# Side-chain changes in a minibinder against a DUF4390 protein

The starting design was an 81-residue minibinder that laid two helices against a DUF4390 domain-containing protein from Pseudomonadota. Binding was never measured, and every structure and outcome here came from computational prediction.

Target sequence: MHACSSAEARPETRRAAPRAAGALLLSLLTLAPAGGASFRAELVQARLSGQVLLLGGRLDLALTPQVEDALNNGIPLDFVIDVRLHRRRALLWDDAVDGWTLRRQLRFHALSGQYLLSGEPALPPNRESFASLPEALAQVGSLEEVNLPIEVPVQPDADYHTRVRVALDIEALPPLLRPVAYTSRAWDLNSGWSSWKVER

Starting binder sequence: MSPEERARQRARYKRVLAELEGRYASLEAQYNILEAMYNEAVADGGATEAYITRLREGMILVAYMMMYLQMSIDETERLLA

Backbone model:
Amino acid sequence: MHACSSAEARPETRRAAPRAAGALLLSLLTLAPAGGASFRAELVQARLSGQVLLLGGRLDLALTPQVEDALNNGIPLDFVIDVRLHRRRALLWDDAVDGWTLRRQLRFHALSGQYLLSGEPALPPNRESFASLPEALAQVGSLEEVNLPIEVPVQPDADYHTRVRVALDIEALPPLLRPVAYTSRAWDLNSGWSSWKVER
Amino acid sequence: MSPEERARQRARYKRVLAELEGRYASLEAQYNILEAMYNEAVADGGATEAYITRLREGMILVAYMMMYLQMSIDETERLLA
């Protein structure tokens, strides 16, 4: 008496894999990243006021789908804005006068449904949370009211320029994710250096 | 907080929890697919090291997303307790 009962022809999965699952898998397995993501310094304004470098303008920040998915599932993203002050010299290479690094972190807080921004410079409460990612990224890339103290005495007649770069900080990711990020174009979000005239 | 405001907040938290649990299930399905592909590639002597490495890296990314999402689920459940 051997009762062999096959499982019913009922599908065994209680949940179908959502379409988001397919999109993430394709991103991980493809060599060709989708276009449209970029970090650019497009319109940087820089001016000297005494011993302070005053910045303005905005860095254009667009995430790849994979990085955006990571953010929306709770992985924090750190951004690094590097600013260097240089002085042109007539007979020598440019003099590296001073430099600053601004660190900003963006994360998604699921309970509030808000993107939370922290970092340098400190922001008023009404600029620390955003209902949409585009608004949050606009603030991450904002150079408005960034005032950088210069430790080296400013020379009144010197010709200054500033170099600016913004990048996703891979070293701020959890340690096991760093090798993934270093080998993936999806995580290589870096504007490169651009030069901007410093007005008086 | 009024009782009505507290009830609305709990309803919102329940909706957030359901959404988070749905996202977690999606990530879990992705992880299981990647893991199955990884196990097959390791067992198959014809798979390249580059392919195997890419599968491992995908599993790591999904695992981190699941970990952070689980932290949000736990926080939401605690607030609803």

On binder helix 1, Gln30, Ile33, Leu34 and Met37 met a nonpolar target helix bearing Ala21, Leu24, Leu25 and Leu29. On helix 2, Glu57, Ile60 and Tyr64 faced the target segment from Pro174 to Thr183, while Met65 and Tyr68 covered the stretch from Asp69 to Pro76. Both helices also reached the target's Leu111, which lay in a loop.

Each variant was built on, and compared with, the best design so far, called the baseline.

## 1. E57H

With E57H, in helix 2, predicted binding improved. Like the glutamate, histidine rested against target Val180 and hydrogen-bonded to Thr183. Farther along the helix, binder Thr76 gained a contact with target Leu111. The local contacts did not explain the improvement, although a largely neutral ring may have suited the neighbouring valine better than a charged carboxylate did. E57H was carried forward.

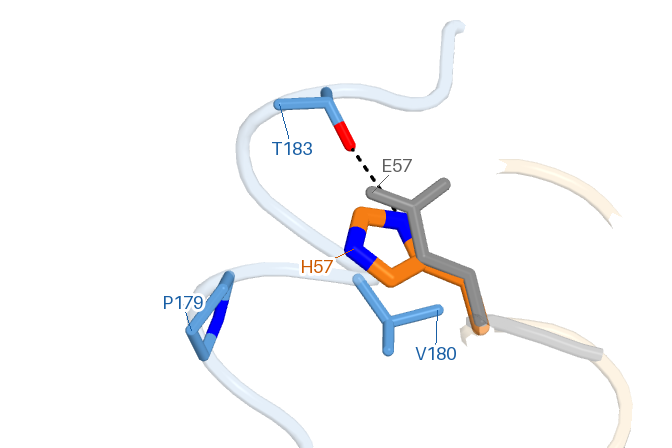
E57H is shown with the old side chain in gray, the new one in orange, and target Pro179, Val180 and Thr183 in blue. These views use one predicted model apiece and draw its polar contacts as dashes; the text follows the consensus of the predictions, so the two can differ.

## 2. M65F

The computed verdict on M65F was strongly detrimental. Met65, in helix 2, had nestled among target Asp69, Ala70, Asn73 and Ile75. The variant could not be placed reliably on the target, so its contacts were unknown. A rigid ring may have fitted poorly where a flexible chain had lain. Met65 was retained.

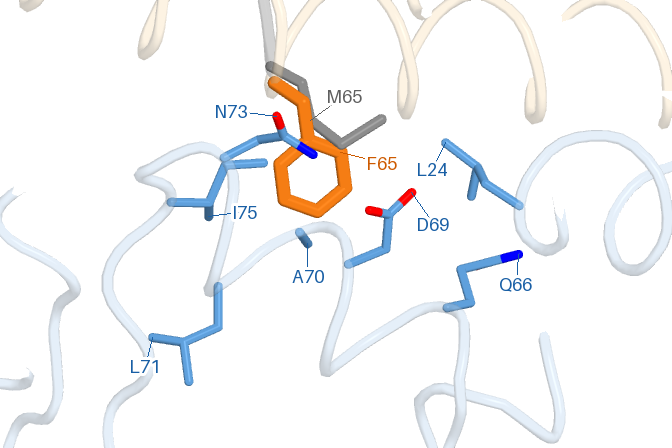
M65F is overlaid on the baseline pose, with target residues including Asp69, Ala70, Asn73 and Ile75.

## 3. E75G

Under E75G, modelled affinity fell sharply. Glu75, late in helix 2, had only grazed target His109 and Leu111, yet without it no dependable binding arrangement emerged. Such light contacts hardly accounted for so large a loss. Glycine favors helices poorly and may have loosened this one. The mutation was dropped.

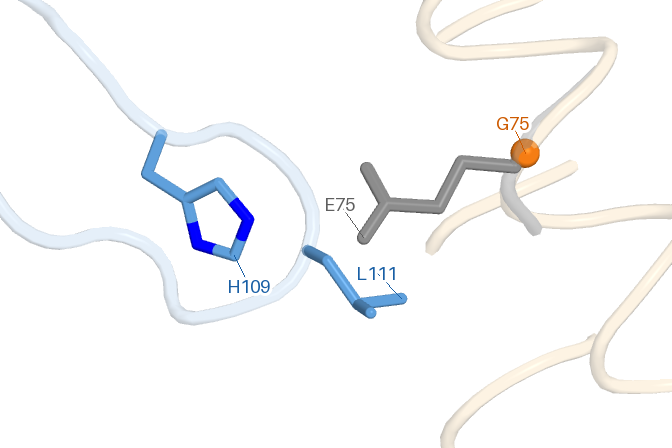
E75G is superimposed on the baseline pose beside target His109 and Leu111.

## 4. H57Y

The predicted effect of H57Y on binding was negative. Tyrosine spread across target Pro179, Val180 and Thr183 but lacked histidine's hydrogen bond to Thr183. Broader packing apparently failed to repay that loss, perhaps because the longer side chain held its polar group in the wrong place. His57 stayed.

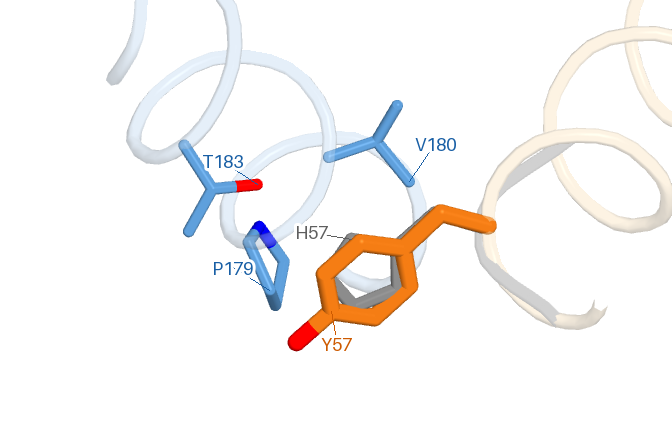
H57Y appears with target Pro179, Val180 and Thr183.

## 5. Q30V

Q30V was expected to weaken the complex severely. Gln30, in helix 1, had leaned against target Ala21, whereas the variant's position on the target was uncertain. Although this surface was nonpolar, valine may have been too short to reach it, and its branching next to the backbone is less favorable in a helix. The baseline kept Gln30.

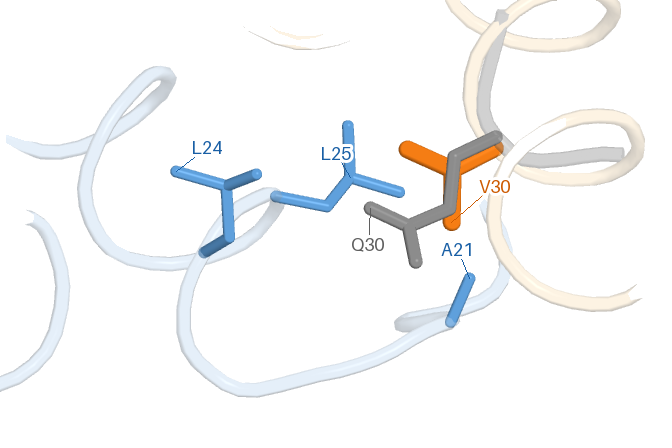
Q30V is laid over the baseline pose near target Ala21, Leu24 and Leu25.

## 6. L69V

For L69V, the predicted consequence was better binding. Leu69, in helix 2, had only brushed target Asn73, while valine settled against it. Binder Arg23 also exchanged its hydrogen bond to the backbone of target Asn72 for packing and a hydrogen bond with Asn73. The smaller side chain may have let both helices fit more closely around that asparagine. L69V joined E57H in the baseline.

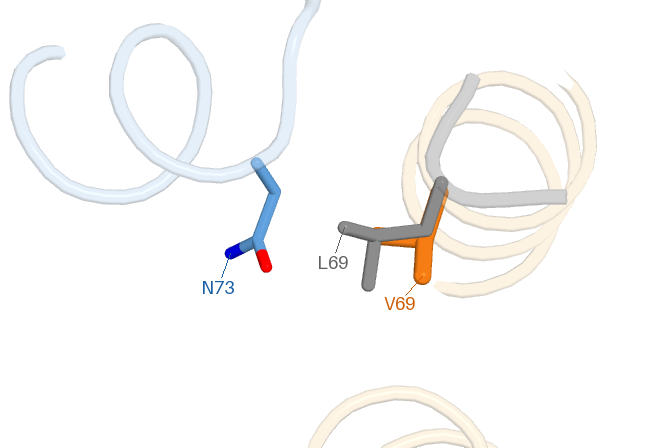
L69V is shown next to target Asn73.

## 7. D44H

D44H was computed to be essentially inconsequential. Position 44 lay in the loop between the binder's helices, where neither aspartate nor histidine made a lasting contact with the target. This probably explained why a change in both charge and shape mattered so little. Asp44 was kept.

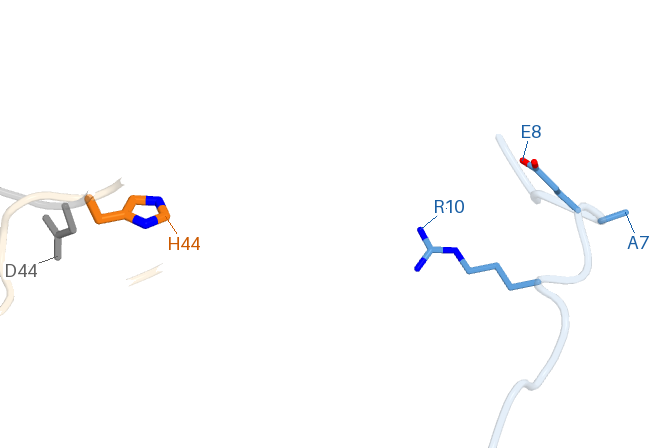
D44H is drawn with target Ala7, Glu8 and Arg10.

## 8. I60L

Under I60L, predicted affinity moved downward. Ile60, in helix 2, had bridged target Leu176 and Val180, but leucine reached only Val180. Binder Tyr64 also lost its hydrogen bond to the Leu176 backbone. Because the two side chains are isomers, the result suggested that this hydrophobic patch was sensitive to where the chain branched. Ile60 remained.

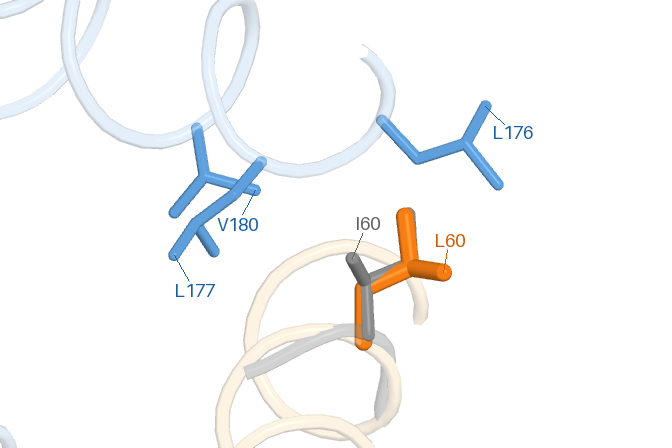
I60L appears beside target Leu176, Leu177 and Val180.

## 9. H57Q

H57Q had a negative effect on modelled binding. Glutamine preserved both the contact with target Val180 and the hydrogen bond to Thr183. Elsewhere, binder Arg23 regained its bond to the target's Asn72 backbone, and binder Met65 lost touch with target Ile75.

Since glutamate and glutamine both bonded to Thr183 yet trailed histidine, that bond alone could not explain the preference. A compact ring may have combined bonding and packing best. His57 was retained.

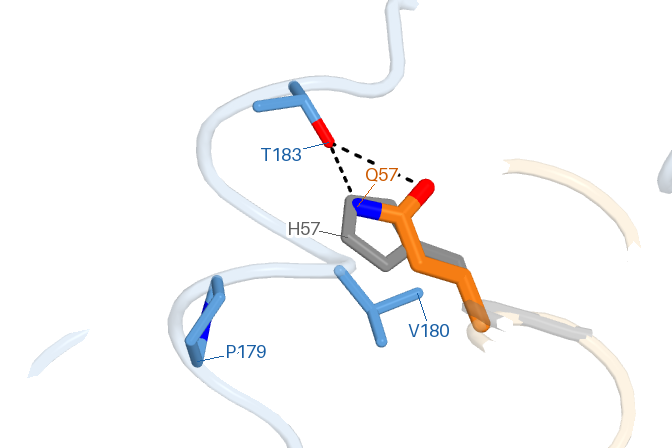
H57Q is shown with target Pro179, Val180 and Thr183.

## 10. M65F with Val69 present

On the baseline that now contained Val69, M65F was expected to weaken the complex. This time the variant could be placed, and phenylalanine met the same target residues as methionine: Asp69, Ala70, Asn73 and Ile75. Binder Tyr68 gained a contact with target Pro174, but binder His57 lost its bond to target Thr183, and binder Arg23 left target Asn73 for the Asn72 backbone.

Accommodating the ring seemed to disturb other parts of the interface. The penalty was milder than before, showing that a mutation's cost can depend on its background. Met65 stayed.

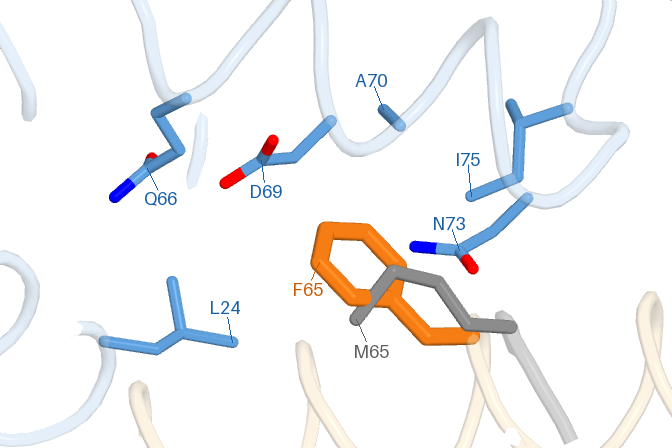
M65F is drawn among target Leu24, Gln66, Asp69, Ala70, Asn73 and Ile75.

## 11. M65L

With M65L, predicted binding worsened greatly. Leucine still touched target Ala70, Asn73 and Ile75 but no longer reached Asp69. Binder Arg23 lost its packing and hydrogen bond with target Asn73, although binder Glu75 gained a contact with target His109. Together with the phenylalanine variants, this suggested that the site favored methionine's long, unbranched shape over hydrophobicity alone. The mutation was set aside.

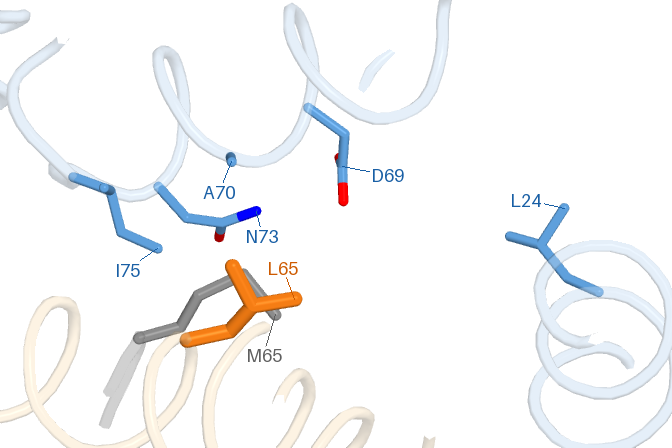
M65L appears among target Leu24, Asp69, Ala70, Asn73 and Ile75.

## 12. V69N

The predicted verdict on V69N was detrimental. Where valine had rested against target Asn73, asparagine hydrogen-bonded to both its side chain and its backbone, while binder Arg23 lost its own bond to that residue. Polar groups must shed water to pair at an interface, so the new bonds may have yielded less than the packing and bond they replaced. Val69 was kept.

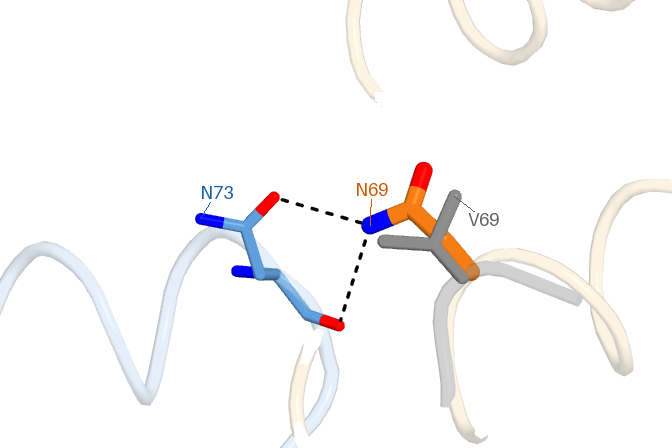
V69N is shown beside target Asn73.

## 13. D44S

Under D44S, computed affinity scarcely moved. Serine, like aspartate and histidine, formed no persistent target contact from the binder's loop, consistent with a position outside the interface. The baseline was unchanged.

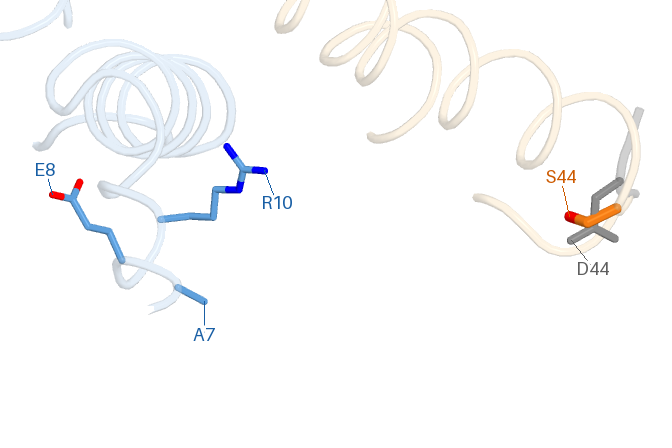
D44S is drawn with target Ala7, Glu8 and Arg10.

## 14. R23K

The modelled effect of R23K was roughly neutral. Arg23, in helix 1, had lain against target Asn73 and hydrogen-bonded to it, whereas lysine bonded to the Asn72 backbone. Both side chains are long, positively charged donors, and one arrangement apparently compensated for the other. Arg23 stayed.

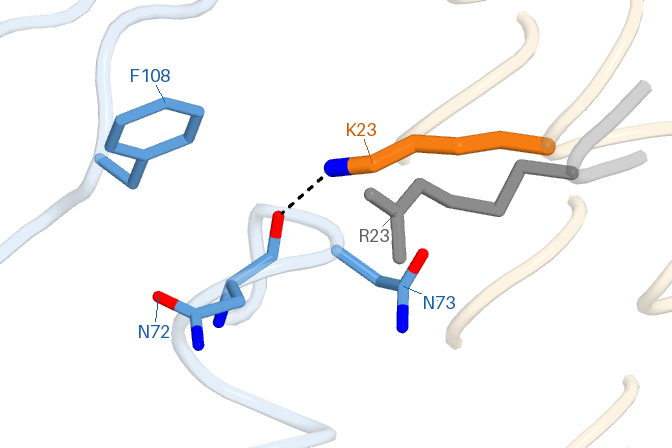
R23K appears with target Asn72, Asn73 and Phe108.

## 15. L79A

L79A was expected to strengthen the complex. Leu79, near the end of helix 2, had pressed against target Leu111, which alanine only skimmed. Meanwhile, binder Glu75 gained packing against target His109. Trimming the side chain may have let the helix sit better against this target loop, with alanine preserving its helical character. L79A was carried forward.

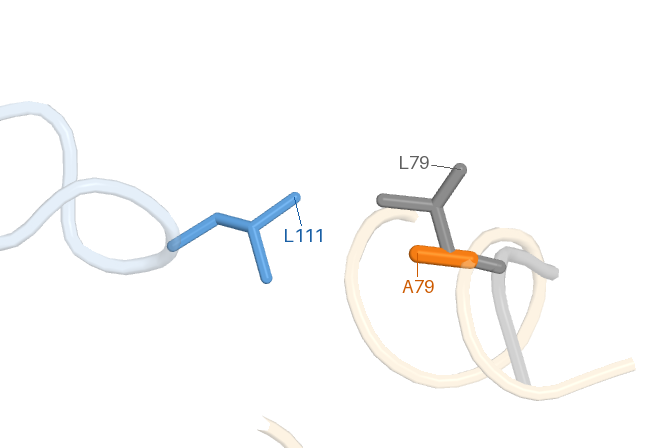
L79A is shown next to target Leu111.

## The resulting design

The best design combined E57H/L69V/L79A. It ranked far above the start in predicted binding, and its interface was modelled with confidence.

Final binder sequence: MSPEERARQRARYKRVLAELEGRYASLEAQYNILEAMYNEAVADGGATEAYITRLRHGMILVAYMMMYVQMSIDETERALA

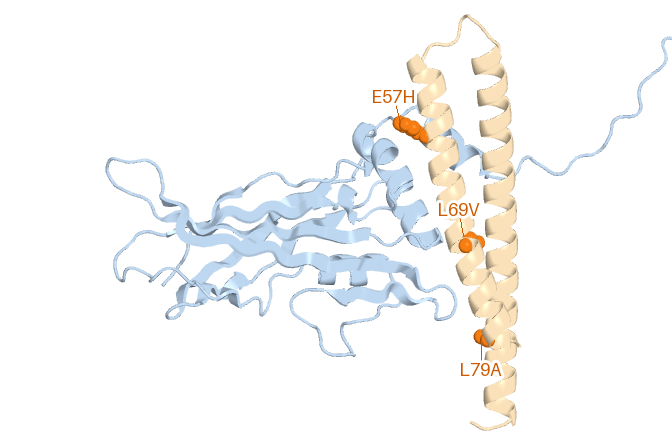
The whole final complex is shown with the target in pale blue, the binder in pale orange, and the side chains changed by E57H/L69V/L79A as orange spheres.

## What this target wants from a binder

The predictions favored closely matched shapes along binder helix 2. Histidine served best at position 57, against target Val180 and Thr183, and isoleucine at 60, spanning target Leu176 and Val180. Around target Asn73, they favored flexible methionine at 65 and small, nonpolar valine at 69, with either arginine or lysine reaching over from position 23. Binder Leu61, Tyr64 and Tyr68 extended this face, and Ile33, Leu34 and Met37 covered the target's leucine-rich helix, although none of these was varied.

Glutamine was preferred at binder position 30, facing target Ala21 and Leu24. Near the target's Leu111 loop, the favored combination was a small alanine at 79 and glutamate at 75, which hydrogen-bonded to target His109 in the final model. Binder position 44 tolerated both substitutions tried.

The predictions argued most strongly against valine at 30, glycine at 75, and leucine or phenylalanine at 65. They also disfavored tyrosine or glutamine at 57, leucine at 60 and asparagine at 69. Extra bulk or extra hydrogen bonds gave no assurance of better predicted binding when existing contacts were lost in exchange.